User: A helix leucine sits amid the charged residues of this site, on an SDR family NAD(P)-dependent oxidoreductase from Apatococcus, possibly one domain of it.

The target is: MSDERVWVVTDATRSLAVAFVRRLLLDEANYVFATVPSLSTDLTAPLRRLQRRYLEKGDDRLQLIHLDTDSHVSIRAAAATIEQLKPGGVDYVINNNGAAARAHP

The starting nanobody is: QVQLVESGGGLVQPGGSLRLSCAASGSDIRILFAGWYRQAPGEQRESVASMLLDGLIVYADSVKGRFTISRDNAKNTVALQMNSLKPEDTAVYYCHARVSSGGRSGRYWGQGTQVTVSS

Here is the predicted structure of the unmutated complex.
Amino acid sequence: MSDERVWVVTDATRSLAVAFVRRLLLDEANYVFATVPSLSTDLTAPLRRLQRRYLEKGDDRLQLIHLDTDSHVSIRAAAATIEQLKPGGVDYVINNNGAAARAHP
Amino acid sequence: QVQLVESGGGLVQPGGSLRLSCAASGSDIRILFAGWYRQAPGEQRESVASMLLDGLIVYADSVKGRFTISRDNAKNTVALQMNSLKPEDTAVYYCHARVSSGGRSGRYWGQGTQVTVSS
């Protein structure tokens, strides 16, 4: 039962990205890491509301990850967190312009 | 095999306190996400408290200020301190967690522990 597809959606506070995350979560096979430039801003509120709705049912398939793409430390920390939660790696990466790419760890 | 085992439930008078504990057992165990949920007779299961990997803690409005979730990484346990208990808190309390063990991760539910608040 570990056929979850792992998605990383970068810079996910933008409205189009939030909508995409919401759609991905409708399919129970999808596990989503949504990256954000800061976890402590009001910009994460739509993602946090979505996350809370799933958590109310015991569903942890949306995880917010801090990612500063200009920082090697931040990149390594994000990768370590993803590997911790989903050691099988990432299946898809969605850039902030909505393009999907197949990924392998 | 990963198992989650709750303990600490029981009968308590209104205004009293209880501390629930959830222990994860298995090989090379790490708790990644954890939460407490409860279900009273005739009601749907509801979230009580969740501890997210990024450090965010979420409480149900009905327990804010009275309940505290915490974790002990060295012991692979998650606890729920319940103070100022009310009859409305009477329910079976369940631990739910994502746990990694031996290079795999999964979501698990404990079997539940009864909490009864009655005079």

How do they meet?

Reply: That leucine, target L55, lies against binder F33 and L52, numbering sequentially along each chain. Binder L32 and L53 cover target L85, while binder D54 and R98 form salt bridges with target R48 and D60, respectively. All structures and outcomes here are model predictions, untested by experiment.

User: Taking this as the reference, what does L32R/F33M/L52Q/G103S do?

Reply: It is predicted to diminish binding. Binder M33 and Q52 both leave target L55 for Q63, and R32 only grazes target Q84 and L85, where leucine packs. Position 103 stays marginal. Lost nonpolar contact is a plausible cost, though no single substitution can be blamed.

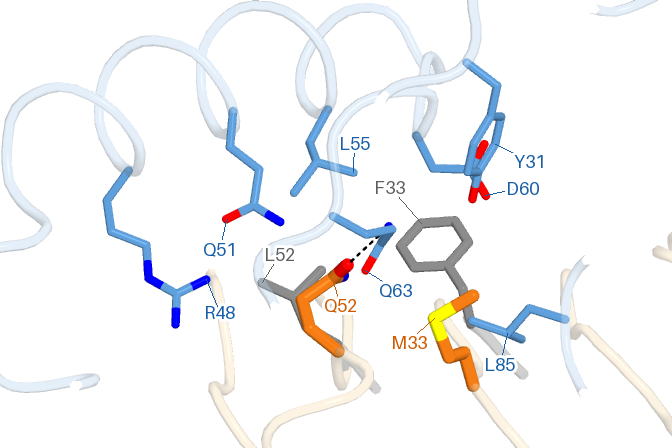
F33M and L52Q near target L55 and Q63, with old side chains gray, new ones orange and target residues blue. Dashes in these pictures mark polar contacts in a single prediction; the text counts only contacts that most of the models share.

User: And L32V/S100R/S105D?

Reply: Predicted affinity is higher, so this mutant becomes the reference. In CDR3, D105 trades a hydrogen bond to the backbone of target L85 for a salt bridge with K86 and a backbone bond with S2. Binder R100 reaches further than serine, bonding to target Q84's backbone and resting on P87, while binder V32 retains target L85. The new polar contacts may explain the gain.

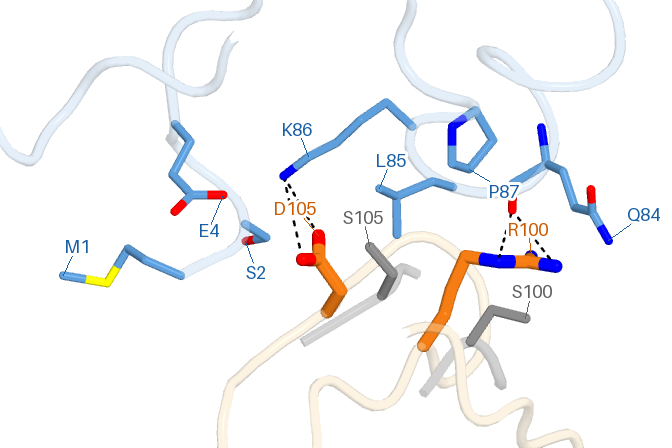
S105D and S100R beside target S2, Q84, K86 and P87.

User: What about L53I/R98K/R100N/D105H?

Reply: Predicted affinity is far lower, and the mutant cannot be placed reliably. It alters the binder side chains that form salt bridges with target E4, D60 and K86. Disturbing that network may matter, but the new contacts are unknown.

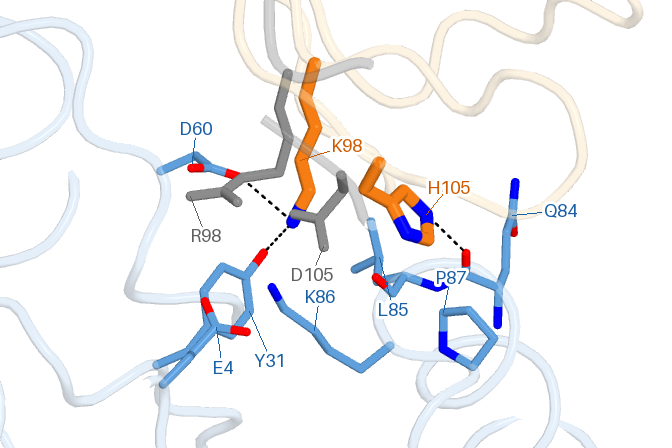
R98K and D105H with target E4, D60 and K86.

User: How does L56F fare alone?

Reply: It is predicted to boost binding and is carried forward. This CDR2 position lies against target R48 either way, but an aromatic face may suit arginine's flat, charged group better. Binder S50 also gains contact with target L55, and binder L53 with target L85.

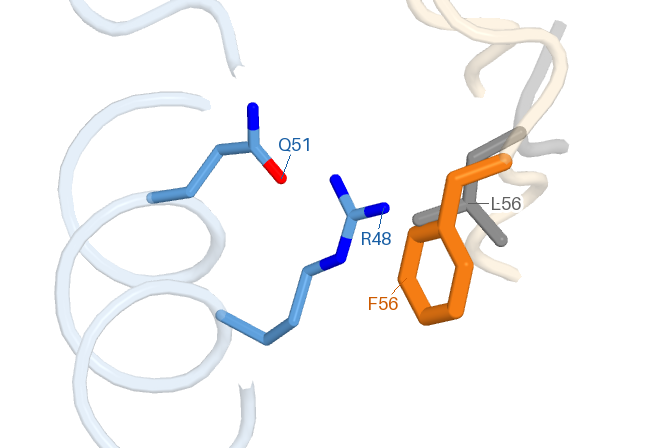
L56F next to target R48 and Q51.

User: What happens with L52I/R107G?

Reply: The pair is predicted to diminish binding sharply. Glycine loses binder R107's salt bridge with target D59 and its hydrogen bond to the G58 backbone. Binder I52 keeps target L55 but loses Q51, and neighboring binder L53 loses its backbone bond to target Q63. This mutant alone cannot separate the two effects.

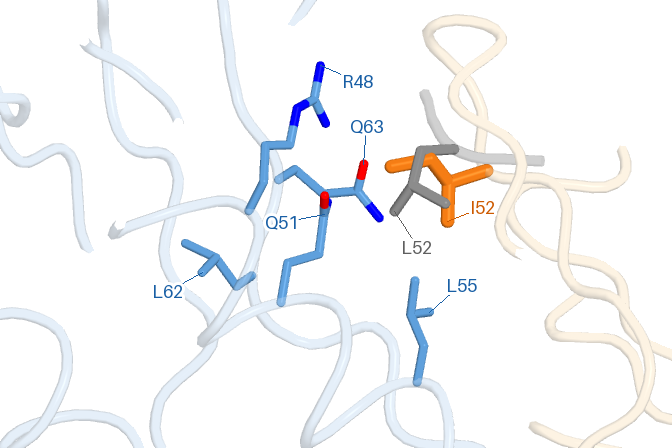
L52I among target Q51, L55 and Q63.

User: And L52P/R98T/G102F/R104G?

Reply: Predicted affinity is much lower. Binder T98 can hydrogen-bond to target D60, but lacks arginine's salt bridges with E4 and D60 and its contact with Y31. Binder P52 keeps leucine's partners, although proline could strain CDR2. Positions 102 and 104 make no lasting contact before or after, so suspicion falls on the other two.

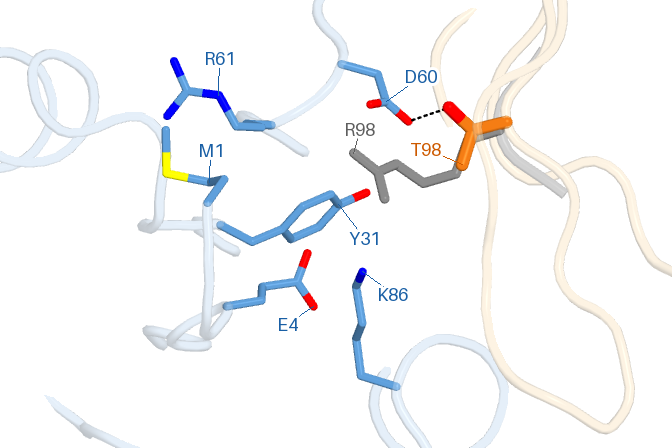
R98T facing target E4, Y31 and D60.

User: What does F33I/S50G/L53S/R104N give?

Reply: A far lower predicted affinity, with no dependable bound arrangement. In the reference, binder F33 and S50 touch target L55, and binder L53 fills a patch including target F33, I65 and L85. Shrinking all three probably removes too much packing. Binder R104 has no stable contact to lose.

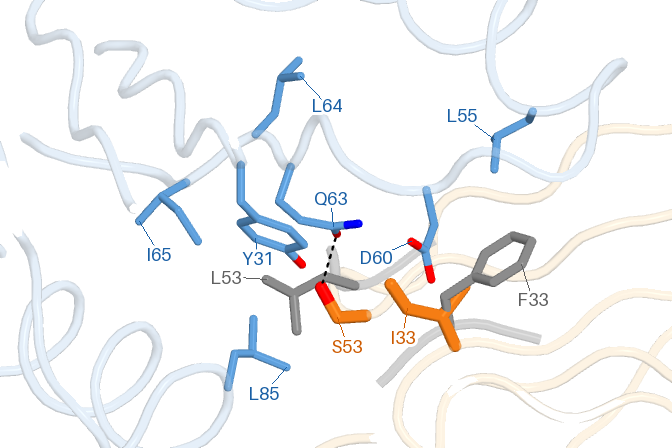
L53S and F33I with target L55, Q63, I65 and L85.

User: What about G102R?

Reply: Predicted affinity is essentially unchanged, and the reference stays. Neither glycine nor arginine at this CDR3 position engages the target consistently.

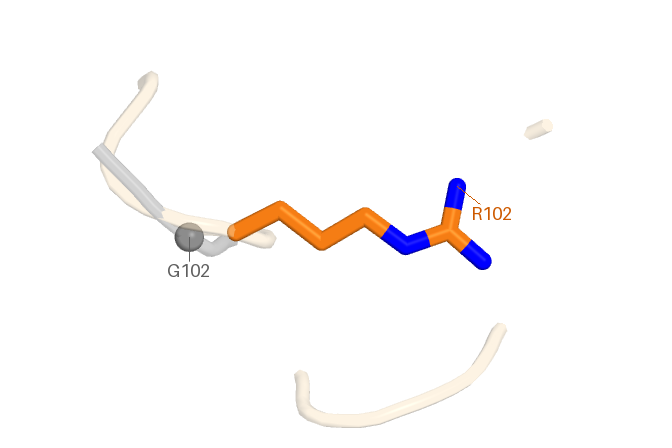
G102R, with no target residue near enough to draw.

User: And V32G/R100S/G102R/G103R?

Reply: This combination is predicted to boost binding and becomes the reference. Back to serine, binder position 100 bonds to the backbone of target L85 instead of Q84. Binder G32 gives up most of valine's contact with L85, the new arginines merely brush target P87, and framework S47 regains target E56. These small shifts do not clearly explain the gain.

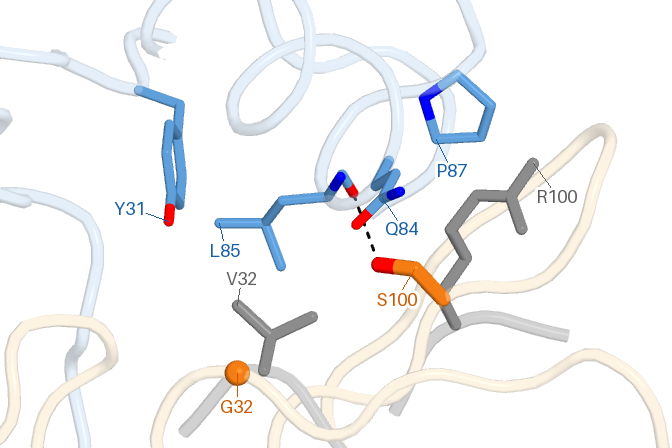
R100S and V32G around target Q84, L85 and P87.

User: How does G32K/L52Y/S100D/S101A compare?

Reply: Its predicted affinity is lower. Binder K32 adds a hydrogen bond to target L85's backbone, and binder Y52 adds bonds to target Q51 and the L62 backbone. However, positions 100 and 101 disengage, and binder D54 loses its salt bridge with target R48. The new bonds apparently do not repay what is displaced.

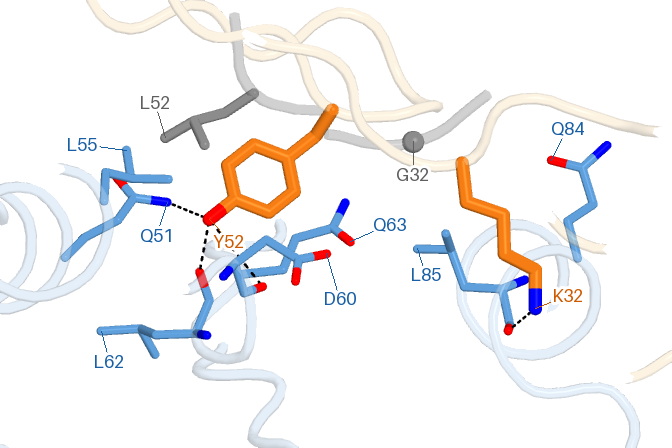
L52Y and G32K near target Q51, L62 and L85.

User: Does S100V change anything?

Reply: Predicted affinity holds about level, so serine stays. Valine loses the hydrogen bond to target L85's backbone but lies against both L85 and P87, perhaps an even trade.

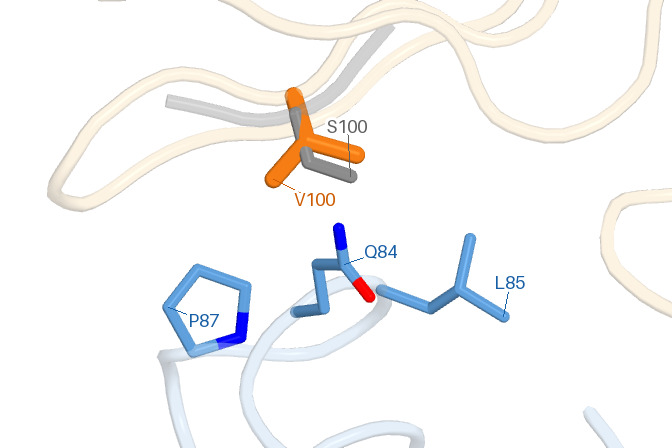
S100V beside target L85 and P87.

User: What about F33H, in CDR1?

Reply: It is predicted to diminish binding greatly. Histidine still touches target L55 and D60, but its smaller, more polar ring probably covers the leucine less well. Further off, binder S100 loses its bond to target L85, and binder D105 no longer packs against target K86.

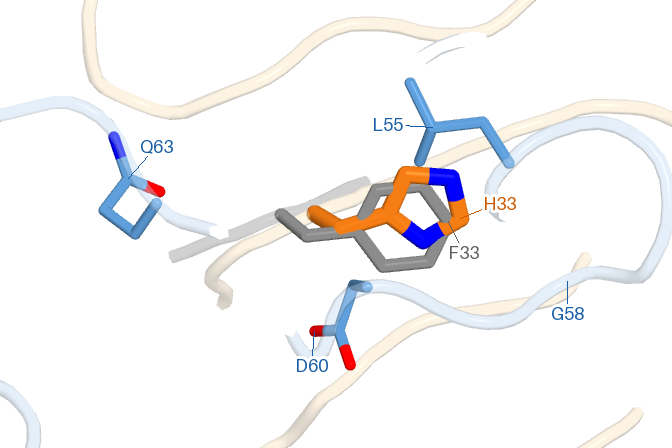
F33H against target L55 and D60.

User: And L53I/R107S?

Reply: Predicted affinity is higher, making this the reference. Binder I53 keeps the backbone bond to target Q63 and the contact with L85, and exchanges T81 for the target's strand residues F33, Q63 and I65. Binder S107 gives up salt bridges with target D59 and D60, while framework W109 settles against target G58. Isoleucine may fit the patch better, though neither substitution is isolated. R107's salt bridges appear dispensable here.

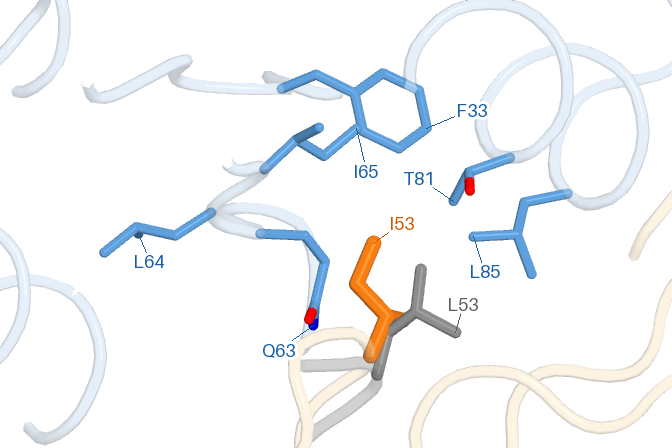
L53I among target F33, Q63, I65 and L85.

User: What does R30N/F33M/I53Q do?

Reply: It is predicted to diminish binding. Binder N30 and M33 keep their predecessors' partners, but Q53 retains only target L85, losing the strand contacts and the backbone bond. A polar amide probably suits this largely hydrophobic patch poorly, although the other substitutions may contribute.

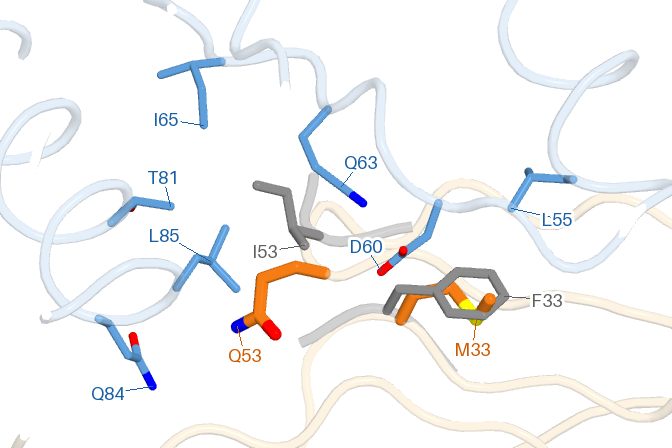
I53Q and F33M with target L55, Q63, I65 and L85.

User: How about F33Y/D54I/D105E?

Reply: Predicted affinity is far lower, and no trustworthy pose emerges. Isoleucine cannot replace binder D54's salt bridge with target R48. Tyrosine adds a hydroxyl to the ring that covers target L55, and glutamate lengthens the partner of target K86. Any of these could be costly.

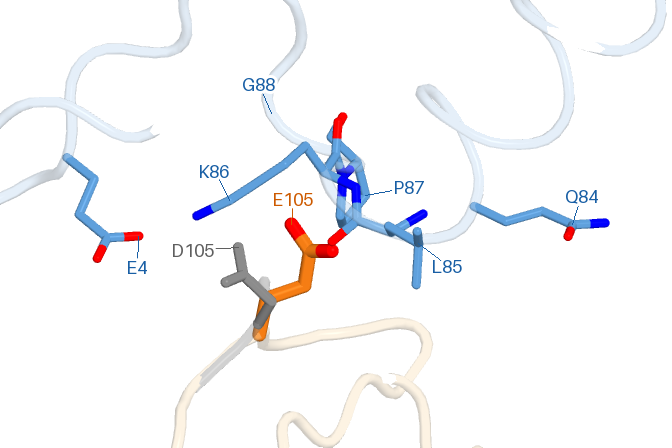
D105E laid onto the reference's pose, near target E4 and K86.

User: What does L52I do by itself?

Reply: It is predicted to diminish binding severely. Isoleucine still touches target Q51 and L55, but neighboring binder I53 loses target F33, I65 and the backbone bond to Q63. That bond also disappears in L52I/R107G, suggesting that branching close to the backbone at position 52 displaces the next residue.

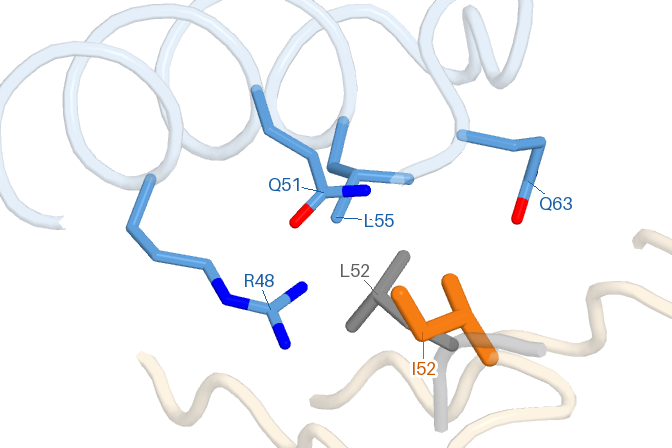
L52I beside target Q51, L55 and Q63.

User: And F33Y/I53S/D54R/R98S?

Reply: Predicted affinity is much lower, with no credible placement on the target. Binder D54R puts a positive charge where target R48 had an acidic partner, R98S removes the charge pairing with target E4 and D60, and I53S removes hydrophobic bulk. Their shares, and that of F33Y, cannot be separated.

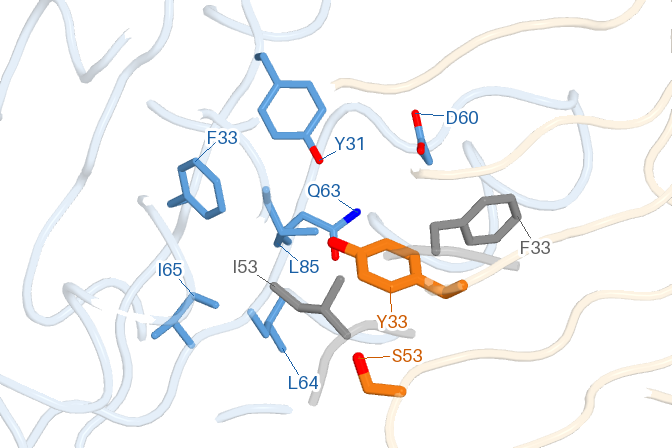
I53S and F33Y with target F33, D60, I65 and L85.

User: Which design comes out best overall?

Reply: The reference carrying L32G/L53I/L56F/G102R/G103R/S105D/R107S relative to the start. Its predicted affinity is far higher than the starting nanobody's, and its interface is confidently modelled.

Its sequence is: QVQLVESGGGLVQPGGSLRLSCAASGSDIRIGFAGWYRQAPGEQRESVASMLIDGFIVYADSVKGRFTISRDNAKNTVALQMNSLKPEDTAVYYCHARVSSRRRDGSYWGQGTQVTVSS

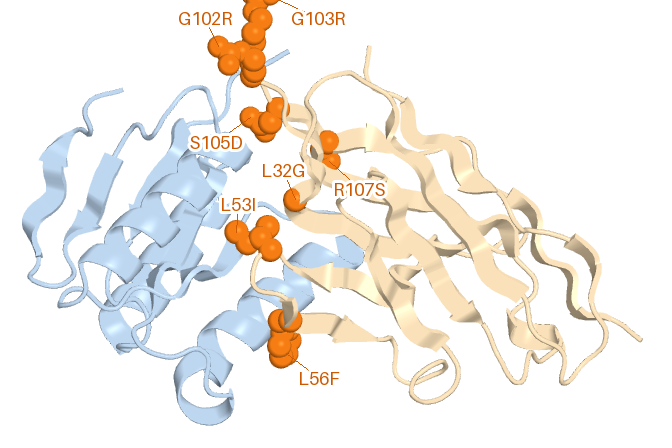
The final complex, with the target pale blue, the binder pale orange and side chains that differ from the start as orange spheres.

User: So what does this target want from a binder?

Reply: The predictions favor a precisely shaped hydrophobic center. Binder F33 and L52 cover target L55, and even the modest substitutions F33H and L52I are each very costly. Binder position 53 suits isoleucine or leucine against target I65 and L85, with its backbone bonded to target Q63. At binder position 56, phenylalanine is preferred to leucine against target R48.

Around that center they favor complementary charges: binder D54 for target R48, binder R98 for target E4 and D60, and binder D105 for target K86, although this evidence comes from combined substitutions. Binder positions 100, 102 and 107 allow more freedom. The predictions argue against polar replacements at 33 or 53, reshaping 52, and sacrificing the salt bridges at 54 or 98, even for extra hydrogen bonds.